Designing an antibody fragment against SdhE

The binder covers a largely helical patch on the FAD assembly factor SdhE, where exposed aromatic and aliphatic side chains lie among charged ones. Computation alone supplies the structures and decides whether a replacement helps, hurts or changes nothing.

Target sequence: MNDDSSAAAAQRKRLYWHSRRGMWELDLLLIPFLEARYDDLEASDQAAFRALLEEEDQDLFAWMMRREWPEDPERRRIVQMIVEHAESTDNDSRRAL

Starting antibody Fv: VH: QVQLQQSGPRLVRPSQTLSLTCAISGDSVSNSEVYWSWIRQSPSRGLEWLGRTFYRGSWSNEYAVSVKSRITVNPDTSRNQFTLQLNSVTPEDTALYYCARRWLYPSGSSSDYWGQGTLVTVSS VL: QSALTQPASVSGSPGQSITISCTGTSSSRVGVDIVTWYQQHPDKAPKVLLYYADDRPSGVSSRFSGSKSGNTASLTISGLQAEDQADYHCSSLTYSFQLVFGGGTKLTVL

The two are predicted to dock like this:
């Protein structure tokens, strides 16, 4: 009945390790988003996040540094959510004031 | 074997432009795994990051908000160096200026490299 | 006001352990997981001691260790020695990729 908790925990550990790229700028954005937001995303957005993690670090870097945006709409949507999460956290004291 | 050698004036008058150069040996300014940074240190403000240049398929810059309107950091691939220009200086820009290299992937390299430092005084 | 707070000074006797804290402010988040610790002797440039809060580069003594909890990273120096007398700085990134430093901690070895 209640036997999927260890499989879910293993999946979450794999997702964490895939999110940790070893690059400060990427880890600063990807890991907090995973921890704070991933579980509450709709299934399509969760799938987009997992697919995003298959991208090369140089593309992720350009997107997370806000130098360019993905052309694919699903990628663009999830990247925007990640960047917006980071911006709201960083700018709490200076938000719109 | 990586060494950063700084050069530039030690006295600059208010409203002038402060220009410093950091010459690189043992690495290339085009190394795509590193940032090339300028950092300054003063007794009143401690260490302050000013900005960086880096190459990842193309050249990019990031600047500290406090100096963003006055700073330019330029790579020079032909001389294997990078420069700092800080416009419209005031006495508050008096500091010890360092150039430094930082790895994008810190676990791949154990060390930052820093220049020897240049004490710049801004005074009439 | 730095986004990272360090004590201004700390002291200890040879052989003791000391800890230096580096705390992000509540109004400005920094990546505590990516804190870098530097040692700076007089008239020298800073030297990296730890990166990623607790990873020690080769060539750095195992007497230097790091930890993190909540919004605080900590540097611990065990078996304190006279040559450990120096300034210690922490740094991290804000979420807008501004590199920030703590105010620095002067360590005195008695």
């Amino acid at each position: 009945m209640n036997d999927d908790s260890s499989a879910a925990a293993a999946q979450r550990k794999r997702l964490y390790w895939h999110s940790r790229r070893g690059m400060w700028e990427l880890d600063l954005l990807l890991i907090p988003f995973l921890e704070a937001r991933y579980d509450d995303l709709e299934a399509s957005d969760q799938a987009a996040f997992r697919a995003l993690l298959e991208e090369e670090d140089q593309d992720l870097f350009a997107w997370m540094m806000r130098r360019e945006w993905p052309e694919d709409p699903e990628r663009r949507r999830i990247v925007q959510m990640i960047v917006e999460h980071a911006e709201s956290t960083d700018n709490d004291s200076r938000r719109a004031l | 074997q990586v060494q950063l050698q700084q050069s530039g004036p030690r006295l600059v008058r208010p409203s002038q432009t402060l220009s410093l150069t950091c010459a690189i040996s043992g690495d290339s300014v085009s190394n795509s795994e590193v940032y090339w940074s300028w950092i300054r240190q003063s007794p009143s403000r401690g260490l302050e990051w000013l900005g960086r240049t880096f190459y990842r398929g193309s050249w990019s810059n990031e600047y500290a908000v406090s100096v963003k309107s006055r700073i330019t950091v330029n790579p020079d691939t032909s001389r294997n160096q990078f420069t700092l220009q800080l416009n419209s200086v005031t006495p508050e820009d008096t500091a010890l200026y360092y150039c430094a290299r930082r790895w994008l992937y810190p676990s791949g390299s154990s060390s930052d490299y820093w220049g020897q430092g240049t004490l710049v005084t801004v005074s009439s | 006001q730095s986004a990272l707070t360090q004590p201004a000074s700390v002291s200890g006797s040879p052989g003791q352990s000391i800890t230096i804290s580096c705390t992000g402010t509540s109004s400005s988040r920094v990546g505590v997981d990516i804190v870098t610790w530097y040692q700076q002797h007089p008239d020298k440039a800073p030297k990296v001691l730890l990166y990623y809060a607790d990873d020690r580069p080769s060539g750095v003594s195992s007497r230097f260790s790091g930890s993190k909890s909540g919004n605080t990273a900590s540097l611990t120096i065990s078996g304190l020695q006279a040559e450990d007398q120096a300034d210690y700085h922490c740094s991290s990134l804000t979420y807008s990729f501004q590199l920030v430093f703590g105010g620095g901690t002067k360590l005195t070895v008695l």

The prefixes H: and L: mark the binder's heavy and light chains, and target residues have no prefix. Numbering is sequential along each chain. Each round starts from the best design so far, and only improvements are carried forward.

We begin with L:Thr94Tyr in CDR-L3, where the threonine just grazes Leu28 and Asp90. Weaker binding to the target is computed. The tyrosine cannot be placed reliably, though its bulk may be awkward in this loop.

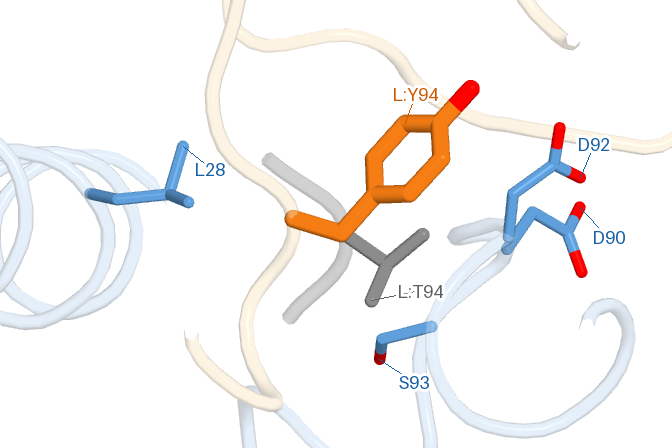
L:Thr94Tyr near Leu28 and Asp90, with the old side chain gray, the new one orange and target residues blue. Throughout, dashed lines are the polar contacts of just the one model drawn; the description keeps to bonds found in a majority of the models.

Next door, L:Tyr95Asp replaces a ring that rests against Leu28, Pro32, Ala86 and Asp90. In silico, affinity declines sharply relative to the best design so far. No trustworthy structure emerges, but aspartate plausibly gives up nonpolar contact while bringing a like charge near Asp90.

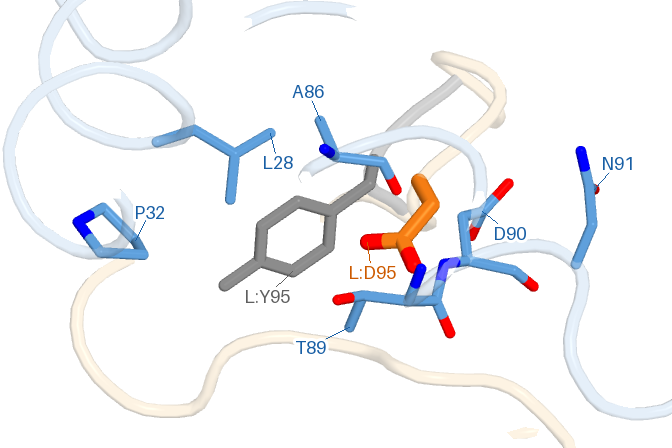
L:Tyr95Asp overlaid on the earlier pose, with Leu28, Pro32, Ala86 and Asp90.

L:Tyr95Lys puts a positive charge in place of the same ring. It seems, by prediction, to disfavor complex formation. Its contacts are uncertain; perhaps any attraction to Asp90 fails to repay the cost of stripping water from a charge beside Leu28.

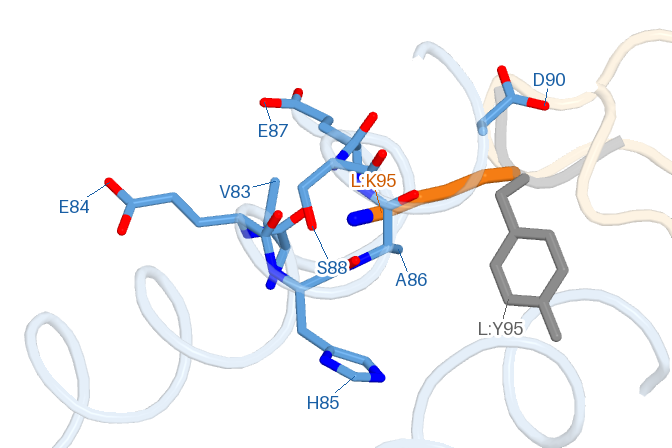
L:Tyr95Lys overlaid on the earlier pose, with Ala86, Glu87 and Asp90.

In CDR-L1, L:Gly31Thr adds a side chain where glycine only brushes Leu28. Once it is introduced, the modelled interaction weakens. There are no dependable contacts to explain this, although a branched residue may resist a backbone shape that glycine allows.

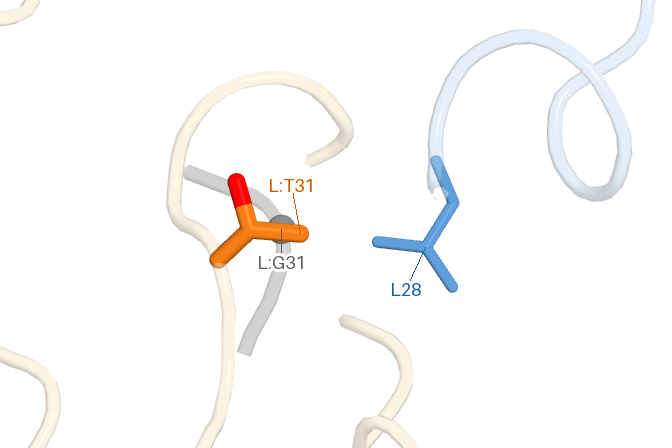
L:Gly31Thr overlaid on the earlier pose, beside Leu28.

L:Tyr95Leu exchanges the ring on Leu28, Pro32, Ala86 and Asp90 for an aliphatic group. As far as predicted binding goes, it is about neutral, so tyrosine stays. Leucine touches Leu28, Thr89 and Asp90, and elsewhere H:Arg56 comes against Gln58. Apparently L:Tyr95 can give up its aromatic ring at little cost.

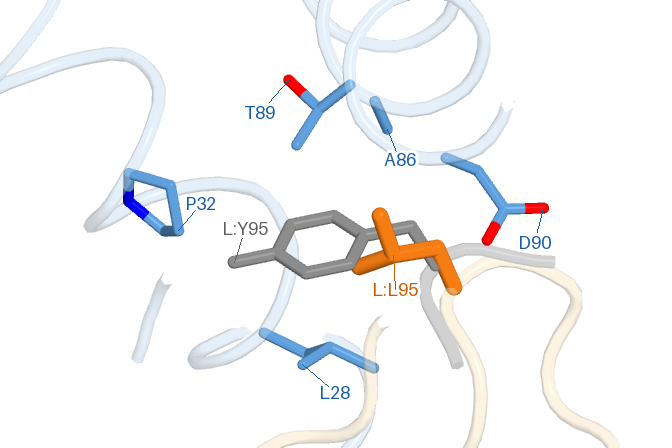
L:Tyr95Leu among Leu28, Pro32, Ala86, Thr89 and Asp90.

In CDR-H3, H:Arg102Asp reverses the charge of a residue lying against Trp24. Much weaker binding is computed. The variant's pose is uncertain, but a short carboxylate would probably cover the indole poorly and repel nearby Glu25.

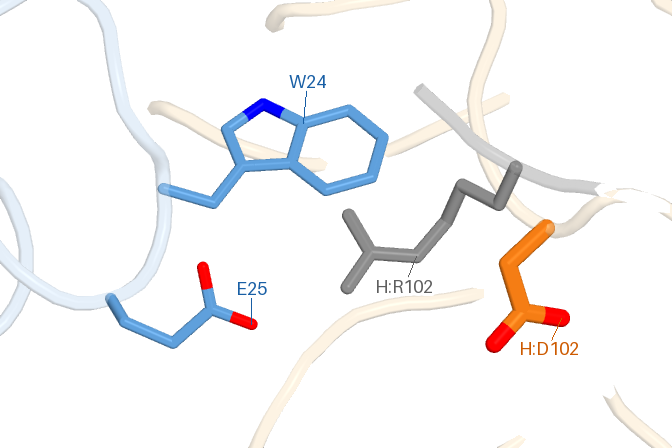
H:Arg102Asp overlaid on the earlier pose, with Trp24 and Glu25.

L:Phe97Tyr adds a hydroxyl to a CDR-L3 ring nestled among Glu25, Leu28, Leu29, Met64 and Met65. In silico, affinity declines. Lacking a reliable structure, we can only infer that this mostly hydrophobic pocket has too little room, or no good partner, for the hydroxyl.

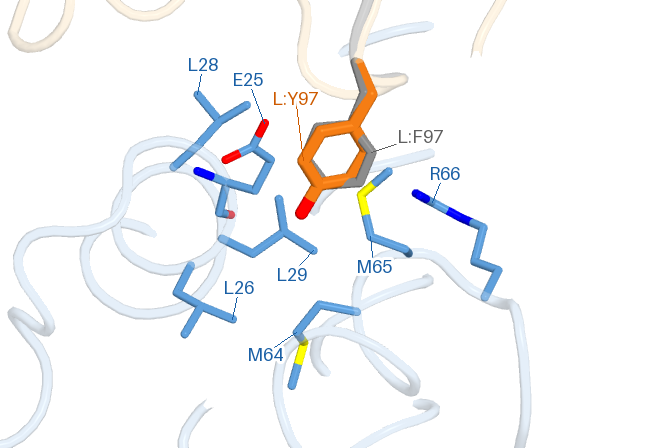
L:Phe97Tyr overlaid on the earlier pose, with Glu25, Leu28, Leu29, Met64 and Met65.

H:Arg102Leu substitutes a nonpolar side chain for the arginine on Trp24. Relative to the best design so far, it is predicted to disfavor complex formation. Its contacts are unresolved, but hydrophobicity alone seems insufficient. Together with the aspartate result, this suggests that arginine's reach and its positive charge near Glu25 are useful.

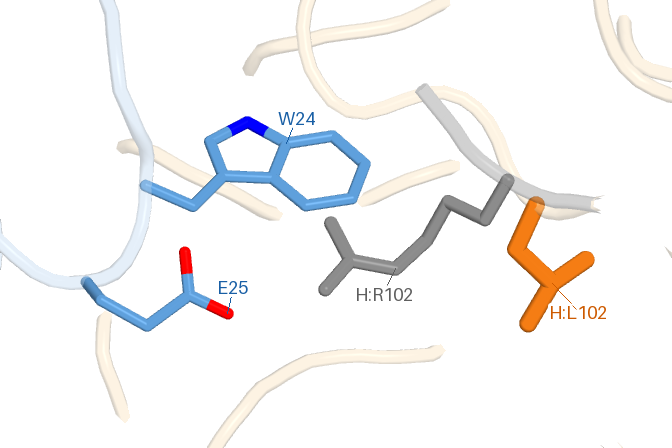
H:Arg102Leu overlaid on the earlier pose, with Trp24 and Glu25.

In CDR-H1, H:Tyr35Arg replaces a tyrosine that leans on Glu25 and hydrogen-bonds to it. With arginine in place, the modelled interaction weakens greatly, and no convincing pose is found. A nearby acid does not guarantee a salt bridge: H:Arg52 already pairs with Glu25, so another arginine may crowd the site with positive charge.

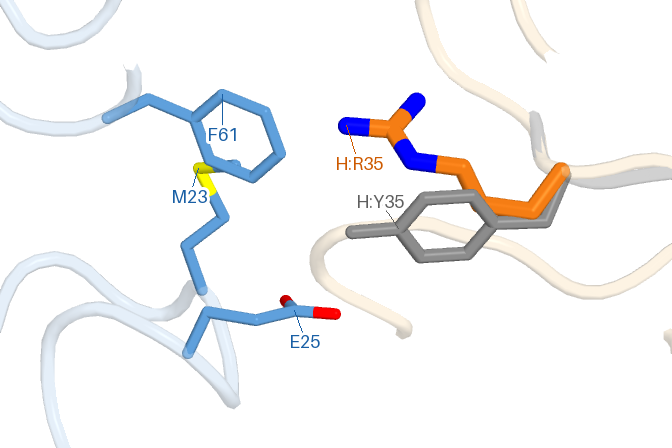
H:Tyr35Arg overlaid on the earlier pose, with Met23, Glu25 and Phe61.

L:Tyr95Gln brings an uncharged amide to the tyrosine's site on Leu28, Pro32, Ala86 and Asp90. For predicted binding it is roughly neutral, and it is not kept. Glutamine retains all these partners but Pro32, and hydrogen-bonds to Thr89 and, through its backbone, to Asp90. The polar contacts may offset the lost ring.

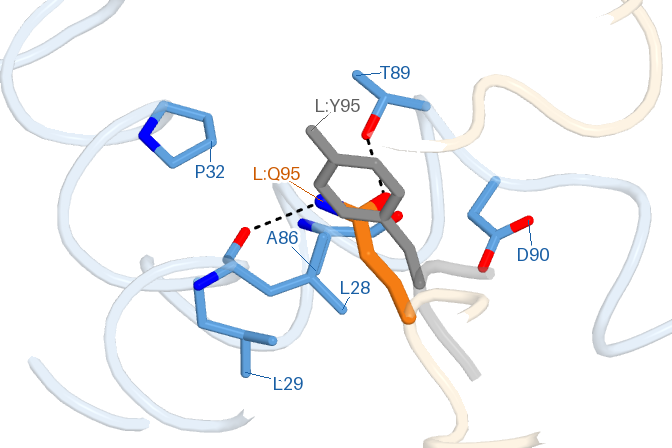
L:Tyr95Gln among Leu28, Pro32, Ala86, Thr89 and Asp90.

L:Tyr95Glu replaces the same tyrosine with a carboxylate of nearly glutamine's shape. Far weaker binding is computed. Although the geometry is uncertain, the comparison is instructive. Glutamine is tolerated while both acids fare very badly, which points to negative charge, probably because it sits near Asp90.

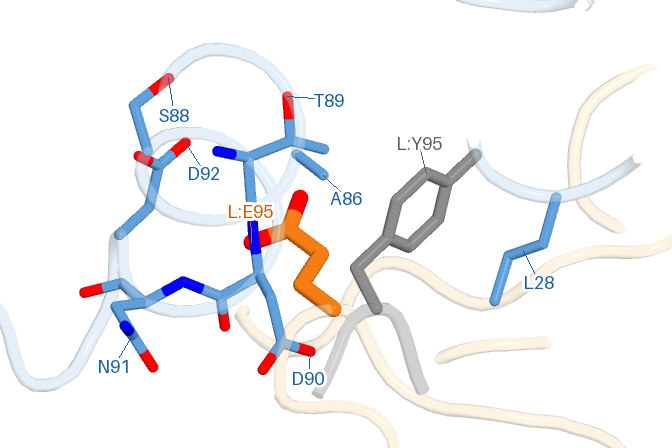
L:Tyr95Glu overlaid on the earlier pose, with Leu28, Ala86, Asp90 and Asp92.

In CDR-H2, H:Ser60Tyr enlarges a residue that hydrogen-bonds to Arg67. In silico, affinity improves, and this becomes the best design so far. The hydrogen bond gives way to a ring lying against both Phe61 and Arg67. The broader contact is likely worth more than a small polar bond for which water competes.

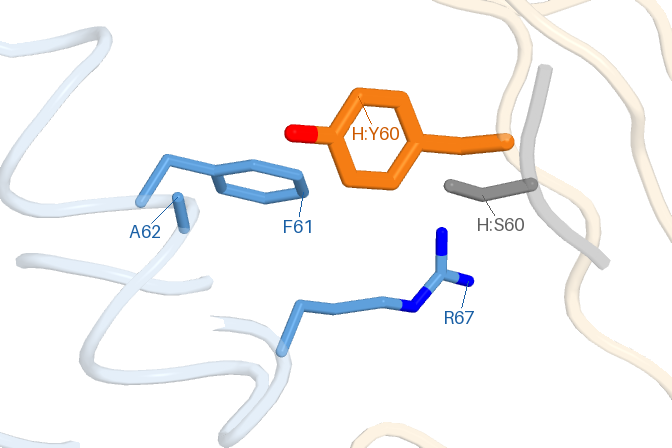
H:Ser60Tyr beside Phe61, Ala62 and Arg67.

On that background, H:Arg56Ser shortens a CDR-H2 side chain that only skims Met23, Asp57 and Gln58. It is predicted to favor complex formation and is carried forward. Serine hydrogen-bonds to Gln58. Elsewhere L:Tyr51 meets Trp24, while L:Tyr52 loses its bond to the Met23 backbone and L:Tyr95 leaves Asp90. The gain may come from trading a flexible, poorly engaged charge for a defined contact.

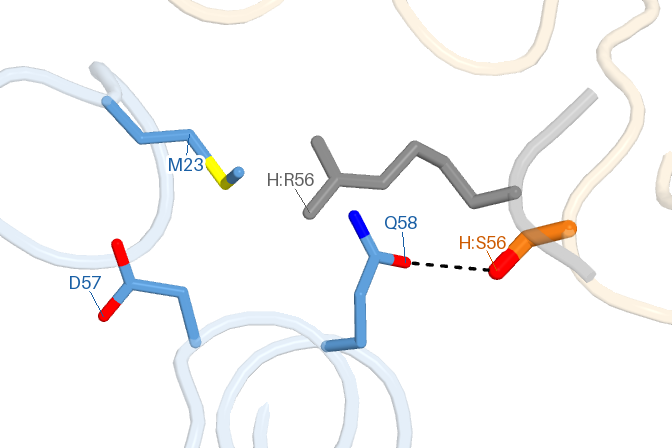
H:Arg56Ser beside Met23, Asp57 and Gln58.

H:Pro106Phe replaces a CDR-H3 proline that sits against Trp24. Once it is introduced, the predicted interaction weakens. Phenylalanine touches Gly22 and Trp24 and makes a backbone-to-backbone hydrogen bond with Gly22. L:Tyr52 also settles against Asp27, but L:Tyr51 loses Trp24. The added contacts do not explain the decline; perhaps proline's rigidity holds the loop in a useful shape.

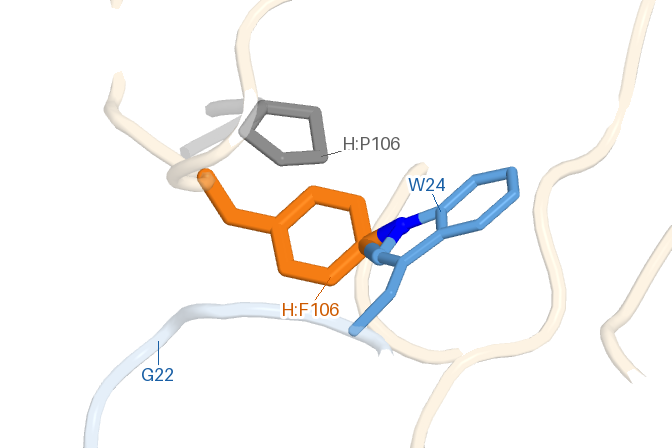
H:Pro106Phe beside Gly22 and Trp24.

In CDR-L1, L:Ile34Pro replaces an isoleucine that now touches both Trp24 and Leu28. As far as predicted binding goes, it is detrimental. Proline keeps only Trp24. L:Thr36 and L:Tyr51 lose contact with that tryptophan, and H:Tyr105 no longer presses on Asp57, although L:Tyr52 gains a hydrogen bond to Trp24 and L:Tyr95 regains Asp90. Looser packing around Trp24 and Leu28 is the likely cost.

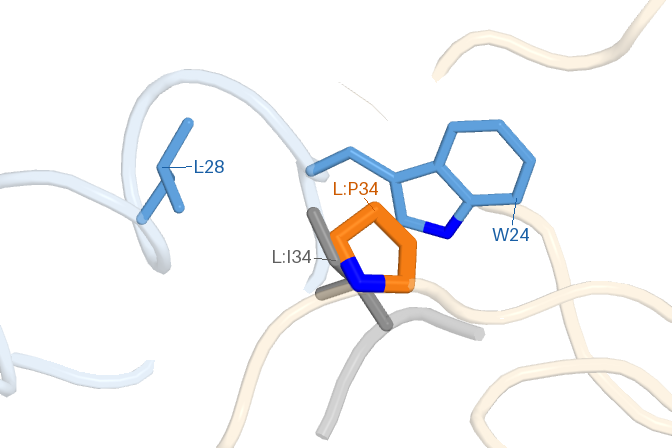
L:Ile34Pro beside Trp24 and Leu28.

H:Ser56Phe puts a ring in place of the serine that hydrogen-bonds to Gln58. Tighter binding is computed, and the replacement is kept. Phenylalanine spreads across Met23, Asp57, Gln58 and Phe61. The H:Trp59 backbone bonds to Arg67, and H:Tyr60 renews its contact with Phe61. Meanwhile Glu25 loses its packing with H:Tyr35 and a salt bridge with H:Arg102, and L:Thr36 leaves Trp24. Covering a patch that neither arginine nor serine fills seems to outweigh these losses.

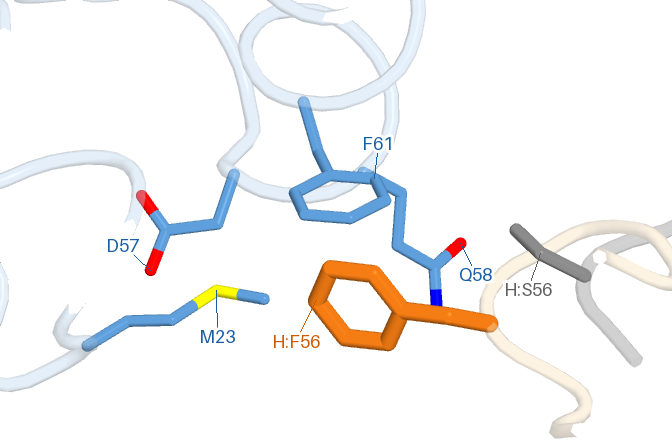
H:Ser56Phe among Met23, Asp57, Gln58 and Phe61.

The best design overall is H:Arg56Phe/H:Ser60Tyr, with the light chain unchanged. It is predicted to bind far better than the start, and its modelled interface is moderately confident.

Final sequence: VH: QVQLQQSGPRLVRPSQTLSLTCAISGDSVSNSEVYWSWIRQSPSRGLEWLGRTFYFGSWYNEYAVSVKSRITVNPDTSRNQFTLQLNSVTPEDTALYYCARRWLYPSGSSSDYWGQGTLVTVSS VL: QSALTQPASVSGSPGQSITISCTGTSSSRVGVDIVTWYQQHPDKAPKVLLYYADDRPSGVSSRFSGSKSGNTASLTISGLQAEDQADYHCSSLTYSFQLVFGGGTKLTVL

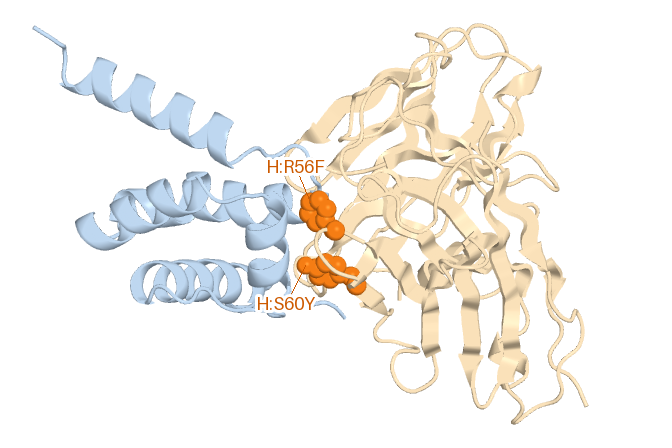
The final complex, with the target pale blue, the binder pale orange and the side chains that differ from the start as orange spheres.

Against SdhE, the predictions favor aromatic side chains in CDR-H2, with H:Phe56 spanning Met23 to Phe61 and H:Tyr60 lying on Phe61 and Arg67. They favor keeping H:Arg102, H:Pro106 and L:Ile34 around Trp24, the unsubstituted ring of L:Phe97 among Leu28, Leu29 and Met65, and H:Tyr35 near Glu25. The salt bridge from H:Arg52 to Glu25 and the hydrogen bonds from H:Tyr105 to Asp57 and L:Tyr52 to Asp27 persist, though no round tests them.

The site of L:Tyr95 accepts leucine or glutamine, but the predictions argue against a charge there, especially a negative one. They also argue strongly against aspartate in place of H:Arg102 or arginine in place of H:Tyr35, and they disfavor the larger side chains tried at L:Gly31 and L:Thr94. Added bulk pays in these models where it covers the surface around Phe61.